Biochemist: What is the target, and where does the antibody sit on it?

Structural biologist: It is a bacterial HypC/HybG/HupF family chaperone, which helps hydrogenases mature. The antibody Fv is modelled against strands and adjoining loops that mix charged and hydrophobic side chains. Every structure and binding effect described here is computed, not measured.

Biochemist: The target sequence is: MCLGVPGKIVDIYEKSSLRMGKVDFSGVTREACLEYVPDAQIGDYTVIHVGFAISLLSEEEAMASLETLREIVDLEDELGLNDPISGQTSTNQSTS

The starting Fv is: VH: QVQLQESGPGLVKPSETLSLTCTVSGYSTSGPYFQNWIRQPFGKGLEWMGYINFRGTPVFNPSLKNRVTISRDTSKNQFSLKLSSVTAADTAVYYCARKDIADGNWYWGQGTTVTVSS VL: DIQMTQSPSSLSASVGDRVTITCRASQDASDFLNWYQQKPGKAPKLLIYYASELASGVPSRFSGSGSGTDYTFTISSLQPEDIATYFCQQDYSDPDTFGGGTKLEIK

A model of the two together, with the target as the first chain:
């Protein structure tokens, strides 16, 4: 199971002969290099590691991944298992 | 902590080639970043000169009319600028700067002054 | 090329004032818009990236907003140490381009 949060590719452009993408993570946008996912298209979902898109997901796969992440967070809440990965009083990541 | 330091001659004669080196320290990774050269004439705005990407592919500002070469030496954690056929108009402070793709941050060197004078 | 038009070119304000500086891009910069502070003899210091993200260690009185072609930088309560020149930069499209700068003075 992929533990990364999928983001949606909303723009693809070229910079220095590299395919680059603007990736939306539920309203937060980040740039990613798409050179390892050459078939990427706008609308695809991707997982980013250290500034690179490393996999493409169908909408169905992305929704399943997000549902799994939400279920994990819900279970942790029910059991009282808090896992503050990054931090502070963030607006609850990952369960979108 | 990421640090960038420019080095090179501070005085260059007209028609010669300006040559600068940027040494990166703190994190010496082959990570996803663009390594830039940017200059600023005294009391004026900033002009982007070009960058070199993580694959070693350079891109230059067309306004510099093919006078720019950017290269890197990954074994020394350095990248370099050459600007050919300089004139007094090339007198400026020269900065190296790194843009990290992972989070979009920019890290700047302290700058080095280059004067082009006969 | 994306041209950045920054205004005003200079301004003077009192300690405690709200200060607003704008940059307009000739084309959509897609929120890849940064704001820098530069003090005399120093390198530019990144304050804001991705239009609105505060860089590490930057005081919260600094903020950025806007999208597309219109971007705004704000100092909510001006402090004496904020005397500097401020620049915007788009880093969406090559070549990267900078605004002309805004010289901020305290008065």
């Amino acid at each position: 199971m992929c533990l990364g949060v999928p983001g949606k590719i909303v723009d693809i452009y070229e910079k220095s002969s590299l395919r680059m993408g603007k990736v939306d993570f539920s309203g937060v946008t980040r740039e990613a290099c798409l050179e390892y996912v050459p078939d990427a298209q706008i609308g695809d979902y991707t997982v980013i590691h250290v500034g690179f898109a490393i996999s493409l997901l169908s909408e169905e796969e992305a929704m399943a991944s997000l549902e799994t992440l939400r279920e994990i967070v819900d279970l942790e809440d029910e059991l009282g298992l808090n896992d503050p990965i990054s931090g502070q009083t963030s607006t609850n990541q990952s369960t979108s | 902590q990421v640090q960038l330091q420019e080095s090179g001659p501070g005085l260059v004669k007209p028609s010669e080639t300006l040559s600068l080196t940027c040494t990166v320290s703190g994190y010496s990774t082959s990570g996803p970043y663009f390594q830039n050269w940017i200059r600023q004439p005294f009391g004026k705005g900033l002009e982007w000169m070009g960058y070199i990407n993580f694959r070693g592919t350079p891109v230059f500002n067309p306004s510099l009319k093919n006078r720019v070469t950017i290269s890197r030496d990954t074994s020394k954690n350095q990248f370099s600028l050459k600007l050919s056929s300089v004139t007094a108009a090339d007198t400026a402070v020269y900065y190296c700067a790194r843009k990290d793709i992972a989070d979009g941050n920019w890290y700047w060197g302290q700058g080095t002054t280059v004067t082009v004078s006969s | 090329d994306i041209q950045m038009t920054q205004s005003p070119s200079s301004l003077s304000a009192s300690v405690g004032d709200r200060v607003t500086i704008t940059c307009r891009a000739s084309q959509d910069a897609s929120d890849f818009l940064n704001w820098y502070q530069q003090k005399p003899g120093k390198a530019p210091k990144l304050l804001i990236y991705y239009a609105s993200e505060l860089a590490s260690g930057v005081p919260s009185r600094f903020s950025g907003s806007g999208s597309g072609t219109d971007y705004t930088f704000t100092i909510s309560s001006l402090q004496p140490e904020d005397i500097a020149t401020y620049f915007c930069q788009q880093d969406y499209s090559d070549p990267d381009t900078f605004g002309g700068g805004t010289k901020l003075e305290i008065k």

How do we refer to their residues?

Structural biologist: Numbering is sequential along each chain. Antibody residues carry VH or VL; all others belong to the target. Each candidate is compared with the parent sequence, the best design up to that point.

Biochemist: What comes of VL phenylalanine 32 to leucine?

Structural biologist: A large predicted gain, and it becomes the parent sequence. In CDR-L1, the ring lies against Tyr13, Lys22 and Glu31; leucine gives up only Lys22. Elsewhere, VH Pro32 reaches Cys33 and Gly51, VH Ile101 meets Glu31, and VH Lys99 no longer sits near the like-charged Lys15. The smaller side chain may let both domains settle better.

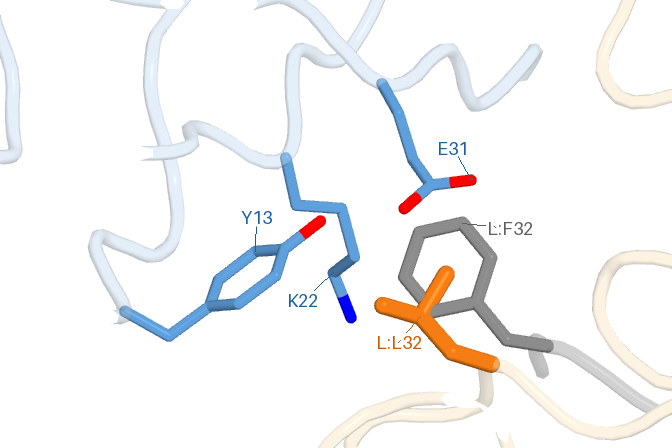
VL phenylalanine 32 (gray) to leucine (orange), with target Tyr13, Lys22 and Glu31 in blue. Throughout, dashed lines are the polar contacts of just the one model drawn; a bond that most other predictions lack is treated as absent in the text.

Biochemist: And VH phenylalanine 54 to valine with VL aspartate 91 to tyrosine?

Structural biologist: That gives a predicted loss. In CDR-H2, valine keeps Leu18 but misses the ring of Phe52. In CDR-L3, tyrosine removes a negative charge near Glu31, but trades the Lys15 salt bridge for a backbone hydrogen bond. Either replacement could be responsible.

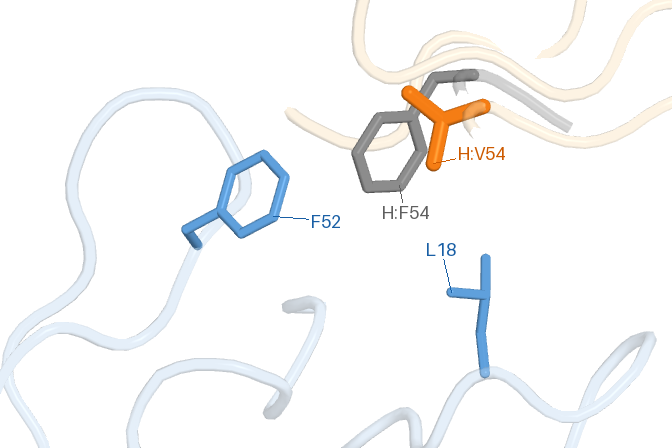
VH phenylalanine 54 to valine, beside target Leu18 and Phe52.

Biochemist: What about VH phenylalanine 34 to leucine?

Structural biologist: The prediction is essentially unchanged, so the parent sequence stays. This CDR-H1 residue exchanges packing against Lys15 and Leu18 for Ser16, while VH Asn53 loses a hydrogen bond to Ser16. The new contact may offset those lost.

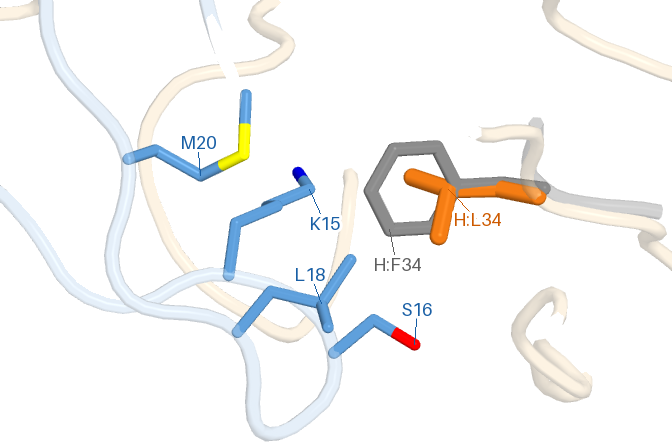
VH phenylalanine 34 to leucine, among target Lys15, Ser16, Leu18 and Met20.

Biochemist: How does VL serine 30 to threonine fare alongside VL aspartate 91 to glutamine?

Structural biologist: The predicted loss is large. In CDR-L1, threonine keeps the backbone bond to Lys22 but lacks serine's side-chain hydrogen bonds to Asp11 and Lys22. Neutral glutamine cannot maintain the Lys15 salt bridge. Both polar sites may matter, though their effects are not separated.

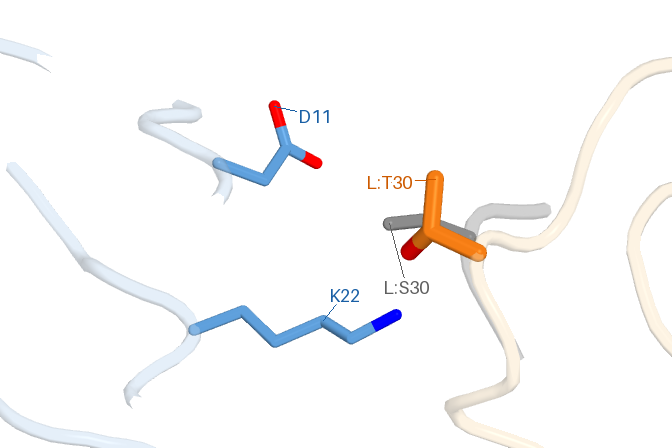
VL serine 30 to threonine, near target Asp11 and Lys22.

Biochemist: And VH asparagine 53 to arginine?

Structural biologist: It brings a large predicted loss. This CDR-H2 position still touches Leu18 and bonds to the Ser16 backbone, but loses the Ser16 side chain. The bond from VH Tyr51 to Ser16 and the salt bridge from VL Glu53 to Arg30 also go, suggesting that long, charged arginine disturbs the wider fit.

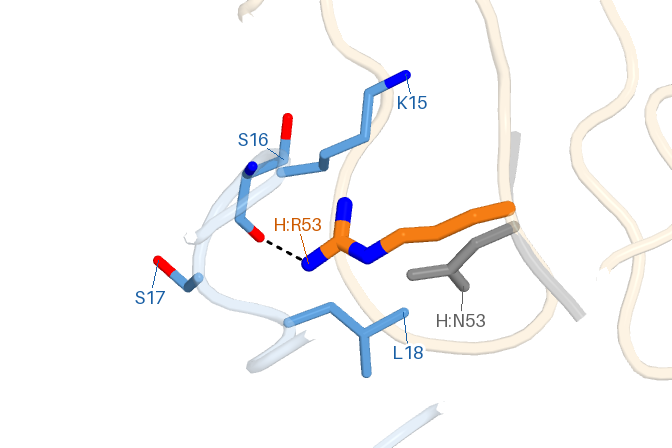
VH asparagine 53 to arginine, beside target Ser16 and Leu18.

Biochemist: What of VH valine 59 to threonine with VH isoleucine 101 to valine?

Structural biologist: A predicted gain, and both are carried forward. Threonine, in CDR-H2, preserves valine's shape and packing against Ser16 while adding a hydrogen bond to it. In CDR-H3, valine touches Met20, Glu31, Ala32 and Gly51, as isoleucine does. The added bond is a plausible contributor, but it is not isolated.

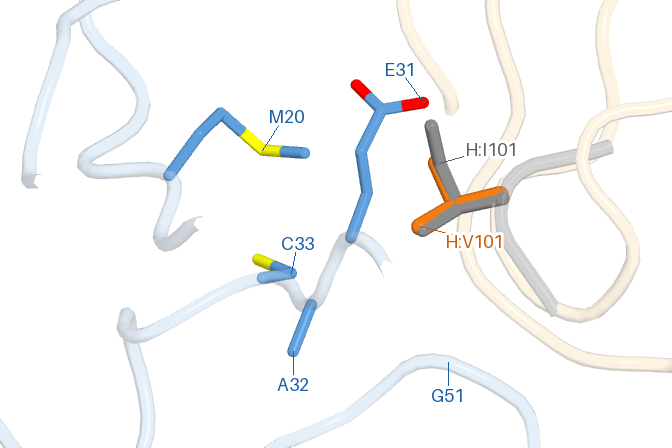
VH isoleucine 101 to valine, among target Met20, Glu31, Ala32 and Gly51.

Biochemist: What happens with VL tyrosine 92 to asparagine?

Structural biologist: A large loss is predicted. The CDR-L3 tyrosine rests against Asp11 and Tyr13 and hydrogen-bonds to Asp11. Asparagine bonds to Lys22 instead, the antibody shifts, and VH Pro32 leaves Cys33 and Gly51. Tyrosine probably helps hold the Fv in position.

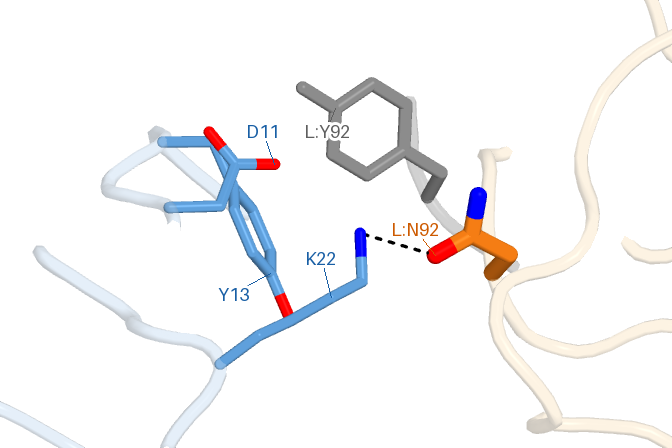
VL tyrosine 92 to asparagine, with target Asp11, Tyr13 and Lys22.

Biochemist: And VH glutamine 35 to leucine plus VH asparagine 53 to histidine?

Structural biologist: This candidate makes a predicted gain and becomes the parent sequence. Neither residue at VH 35, in CDR-H1, touches the target consistently. Histidine keeps Leu18 and the Ser16 backbone bond but loses the side-chain bond, just as arginine does, so local contacts do not explain the result. Farther off, some packing disappears, while VH Arg55 bonds to Tyr36, VL Glu53 bonds to the Thr29 backbone and VL Leu32 reaches Lys22.

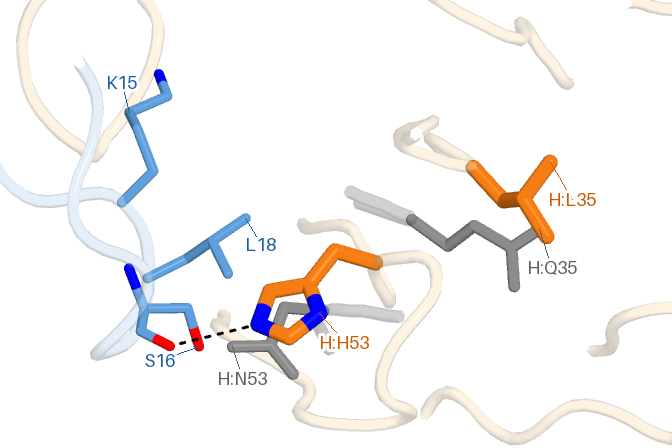
VH asparagine 53 to histidine and VH glutamine 35 to leucine, with target Lys15, Ser16 and Leu18.

Biochemist: How about VL tyrosine 92 to methionine with VL aspartate 94 to histidine?

Structural biologist: The result is a large predicted loss. The candidate cannot be placed reliably, so its contacts are unknown. It removes the tyrosine that engages Asp11 and Tyr13, and a CDR-L3 aspartate that pairs with Lys15 and bonds to the Ser16 backbone.

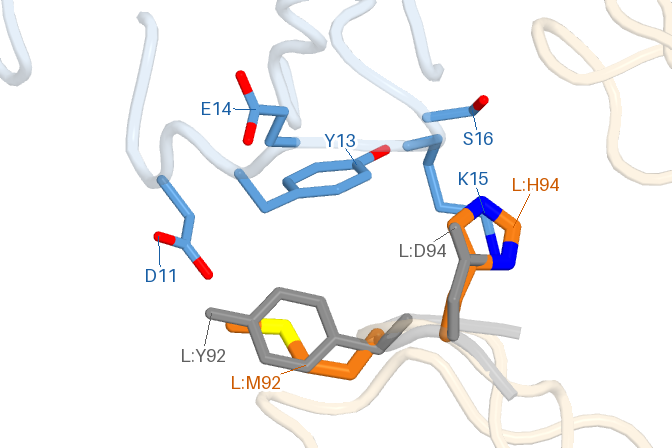
VL tyrosine 92 to methionine and VL aspartate 94 to histidine, overlaid on the parent's pose near target Asp11, Tyr13, Lys15 and Ser16.

Biochemist: And VH threonine 59 to serine with VL serine 30 to valine?

Structural biologist: Predicted binding holds level, and neither is kept. Serine only grazes Ser16, where threonine makes a hydrogen bond. Valine replaces side-chain bonds to Asp11 and Lys22 with packing, and a new salt bridge from VL Asp31 to Lys22 may compensate.

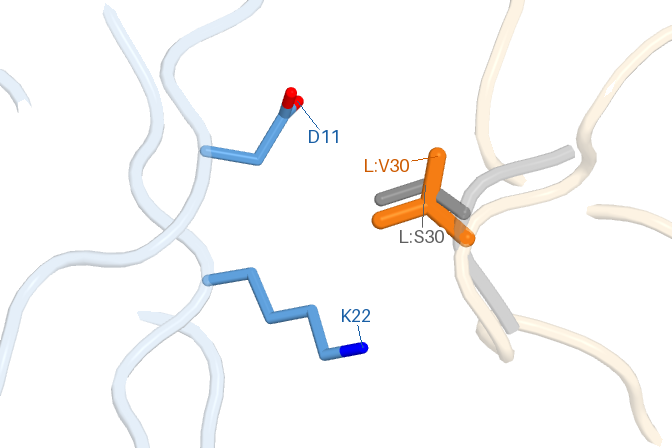
VL serine 30 to valine, near target Asp11 and Lys22.

Biochemist: What does VH valine 101 to isoleucine do alone?

Structural biologist: It makes no clear predicted difference, so valine stays. Both touch Met20, Glu31, Ala32 and Gly51. This points to VH Thr59 as the likelier source of the earlier paired gain.

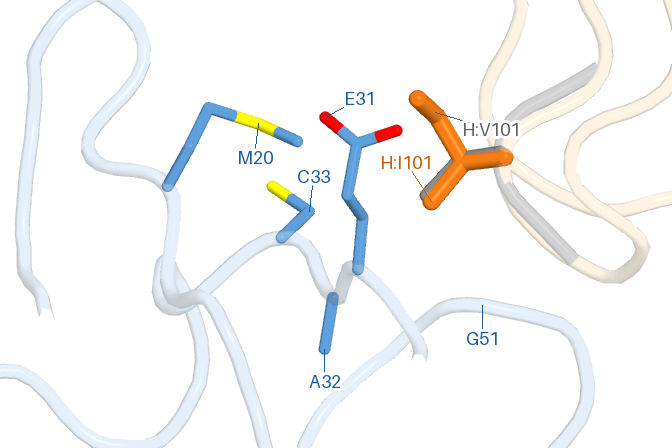
VH valine 101 to isoleucine, among target Met20, Glu31, Ala32 and Gly51.

Biochemist: And VH valine 101 to isoleucine together with VH phenylalanine 54 to alanine?

Structural biologist: Together they give a predicted loss. Isoleucine keeps valine's contacts, but alanine gives up the ring's packing against Leu18, Cys33 and Phe52. Since isoleucine alone is neutral, uncovering that hydrophobic patch is the likely cause.

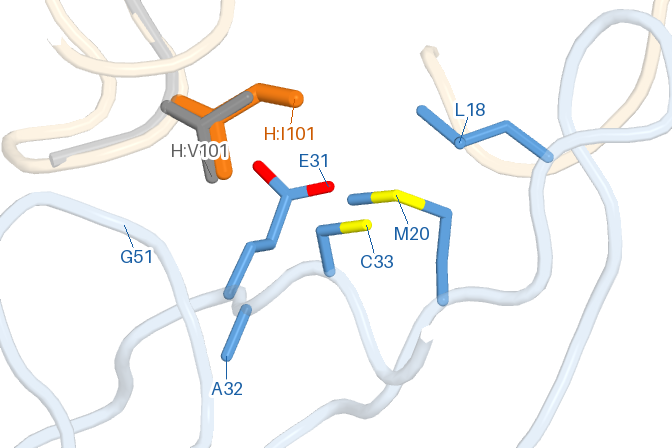
VH valine 101 to isoleucine, with target Leu18, Met20, Glu31 and Cys33.

Biochemist: What follows from VH proline 32 to leucine with VL serine 30 to tyrosine?

Structural biologist: A large predicted loss. Leucine retains proline's CDR-H1 contacts with Cys33, Gly51 and Phe52, while tyrosine leans on Asp11 and Lys22 without serine's side-chain bonds. VH Phe54 loses Cys33 and VH Arg55 loses Tyr36, so the added bulk may displace other contacts.

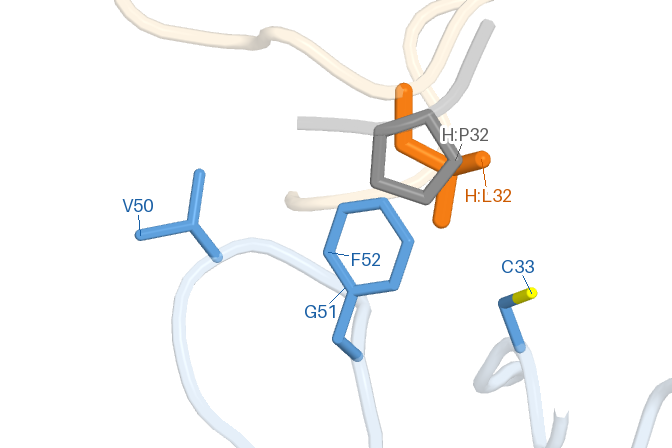
VH proline 32 to leucine, beside target Cys33, Gly51 and Phe52.

Biochemist: And VH proline 32 to serine with VL serine 30 to alanine?

Structural biologist: These yield a predicted loss. Serine keeps Gly51 and Phe52 but misses Cys33. Alanine retains the backbone bond to Lys22 but has no hydroxyl to offer it or Asp11. Either could contribute.

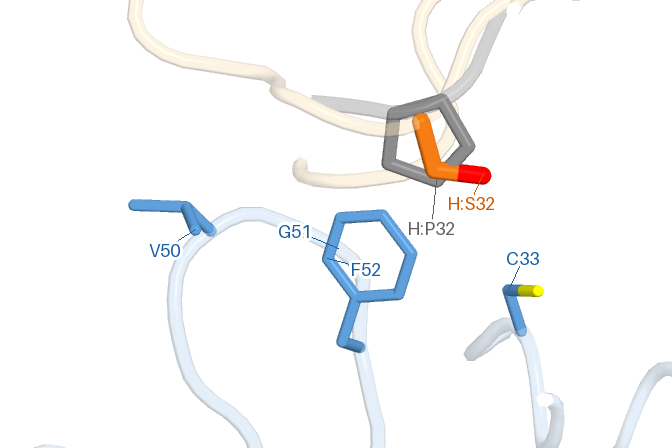
VH proline 32 to serine, beside target Cys33, Gly51 and Phe52.

Biochemist: What about VH phenylalanine 34 to leucine with VL aspartate 94 to proline?

Structural biologist: The pair shows a large predicted loss. Leucine leaves Leu18 and only brushes Lys15, and proline forfeits aspartate's Lys15 salt bridge and Ser16 bond. Proline is the likelier cause, since leucine alone is neutral, albeit in an earlier parent sequence.

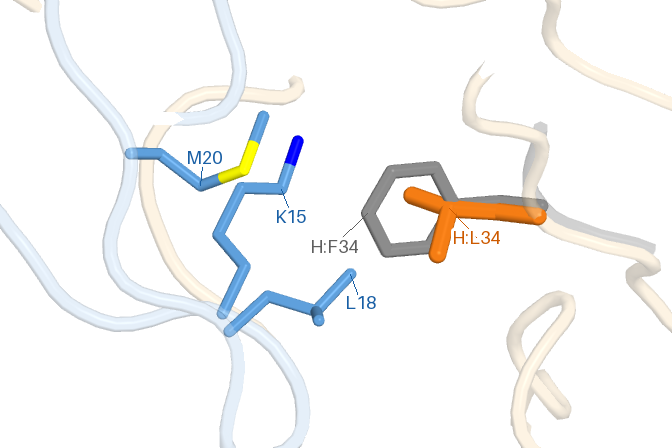
VH phenylalanine 34 to leucine, with target Lys15, Leu18 and Met20.

Biochemist: Which design is best overall?

Structural biologist: The one combining VL Leu32 with VH Leu35, VH His53, VH Thr59 and VH Val101. It shows a large predicted gain over the start, with a confidently modelled interface.

Its sequence is: VH: QVQLQESGPGLVKPSETLSLTCTVSGYSTSGPYFLNWIRQPFGKGLEWMGYIHFRGTPTFNPSLKNRVTISRDTSKNQFSLKLSSVTAADTAVYYCARKDVADGNWYWGQGTTVTVSS VL: DIQMTQSPSSLSASVGDRVTITCRASQDASDLLNWYQQKPGKAPKLLIYYASELASGVPSRFSGSGSGTDYTFTISSLQPEDIATYFCQQDYSDPDTFGGGTKLEIK

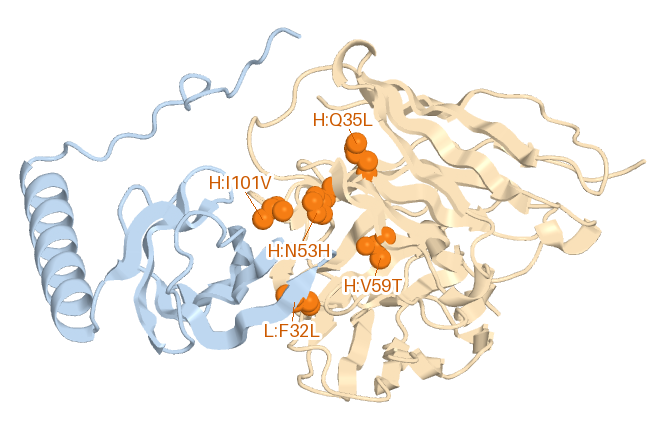
The final complex, with the target pale blue, the antibody pale orange and the replaced side chains as orange spheres.

Biochemist: So what does this target want from a binder?

Structural biologist: The predictions favor hydrophobic cover for Leu18, Met20, Cys33, Gly51 and Phe52: an aromatic VH Phe54, a compact VH Pro32, and valine or isoleucine at VH 101. Around Ser16, they favor hydrogen bonds from VH Thr59 and VH His53. Lys15 suits the acidic VL Asp91 and VL Asp94, while Asp11, Tyr13 and Lys22 suit VL Tyr92, leucine over phenylalanine at VL 32, and VL Ser30, although valine appears tolerable there.

They disfavor arginine at VH 53, removing the rings at VH 54 or VL 92 and, on the evidence of paired replacements only, removing those aspartates or adding bulk at VH 32 and VL 30.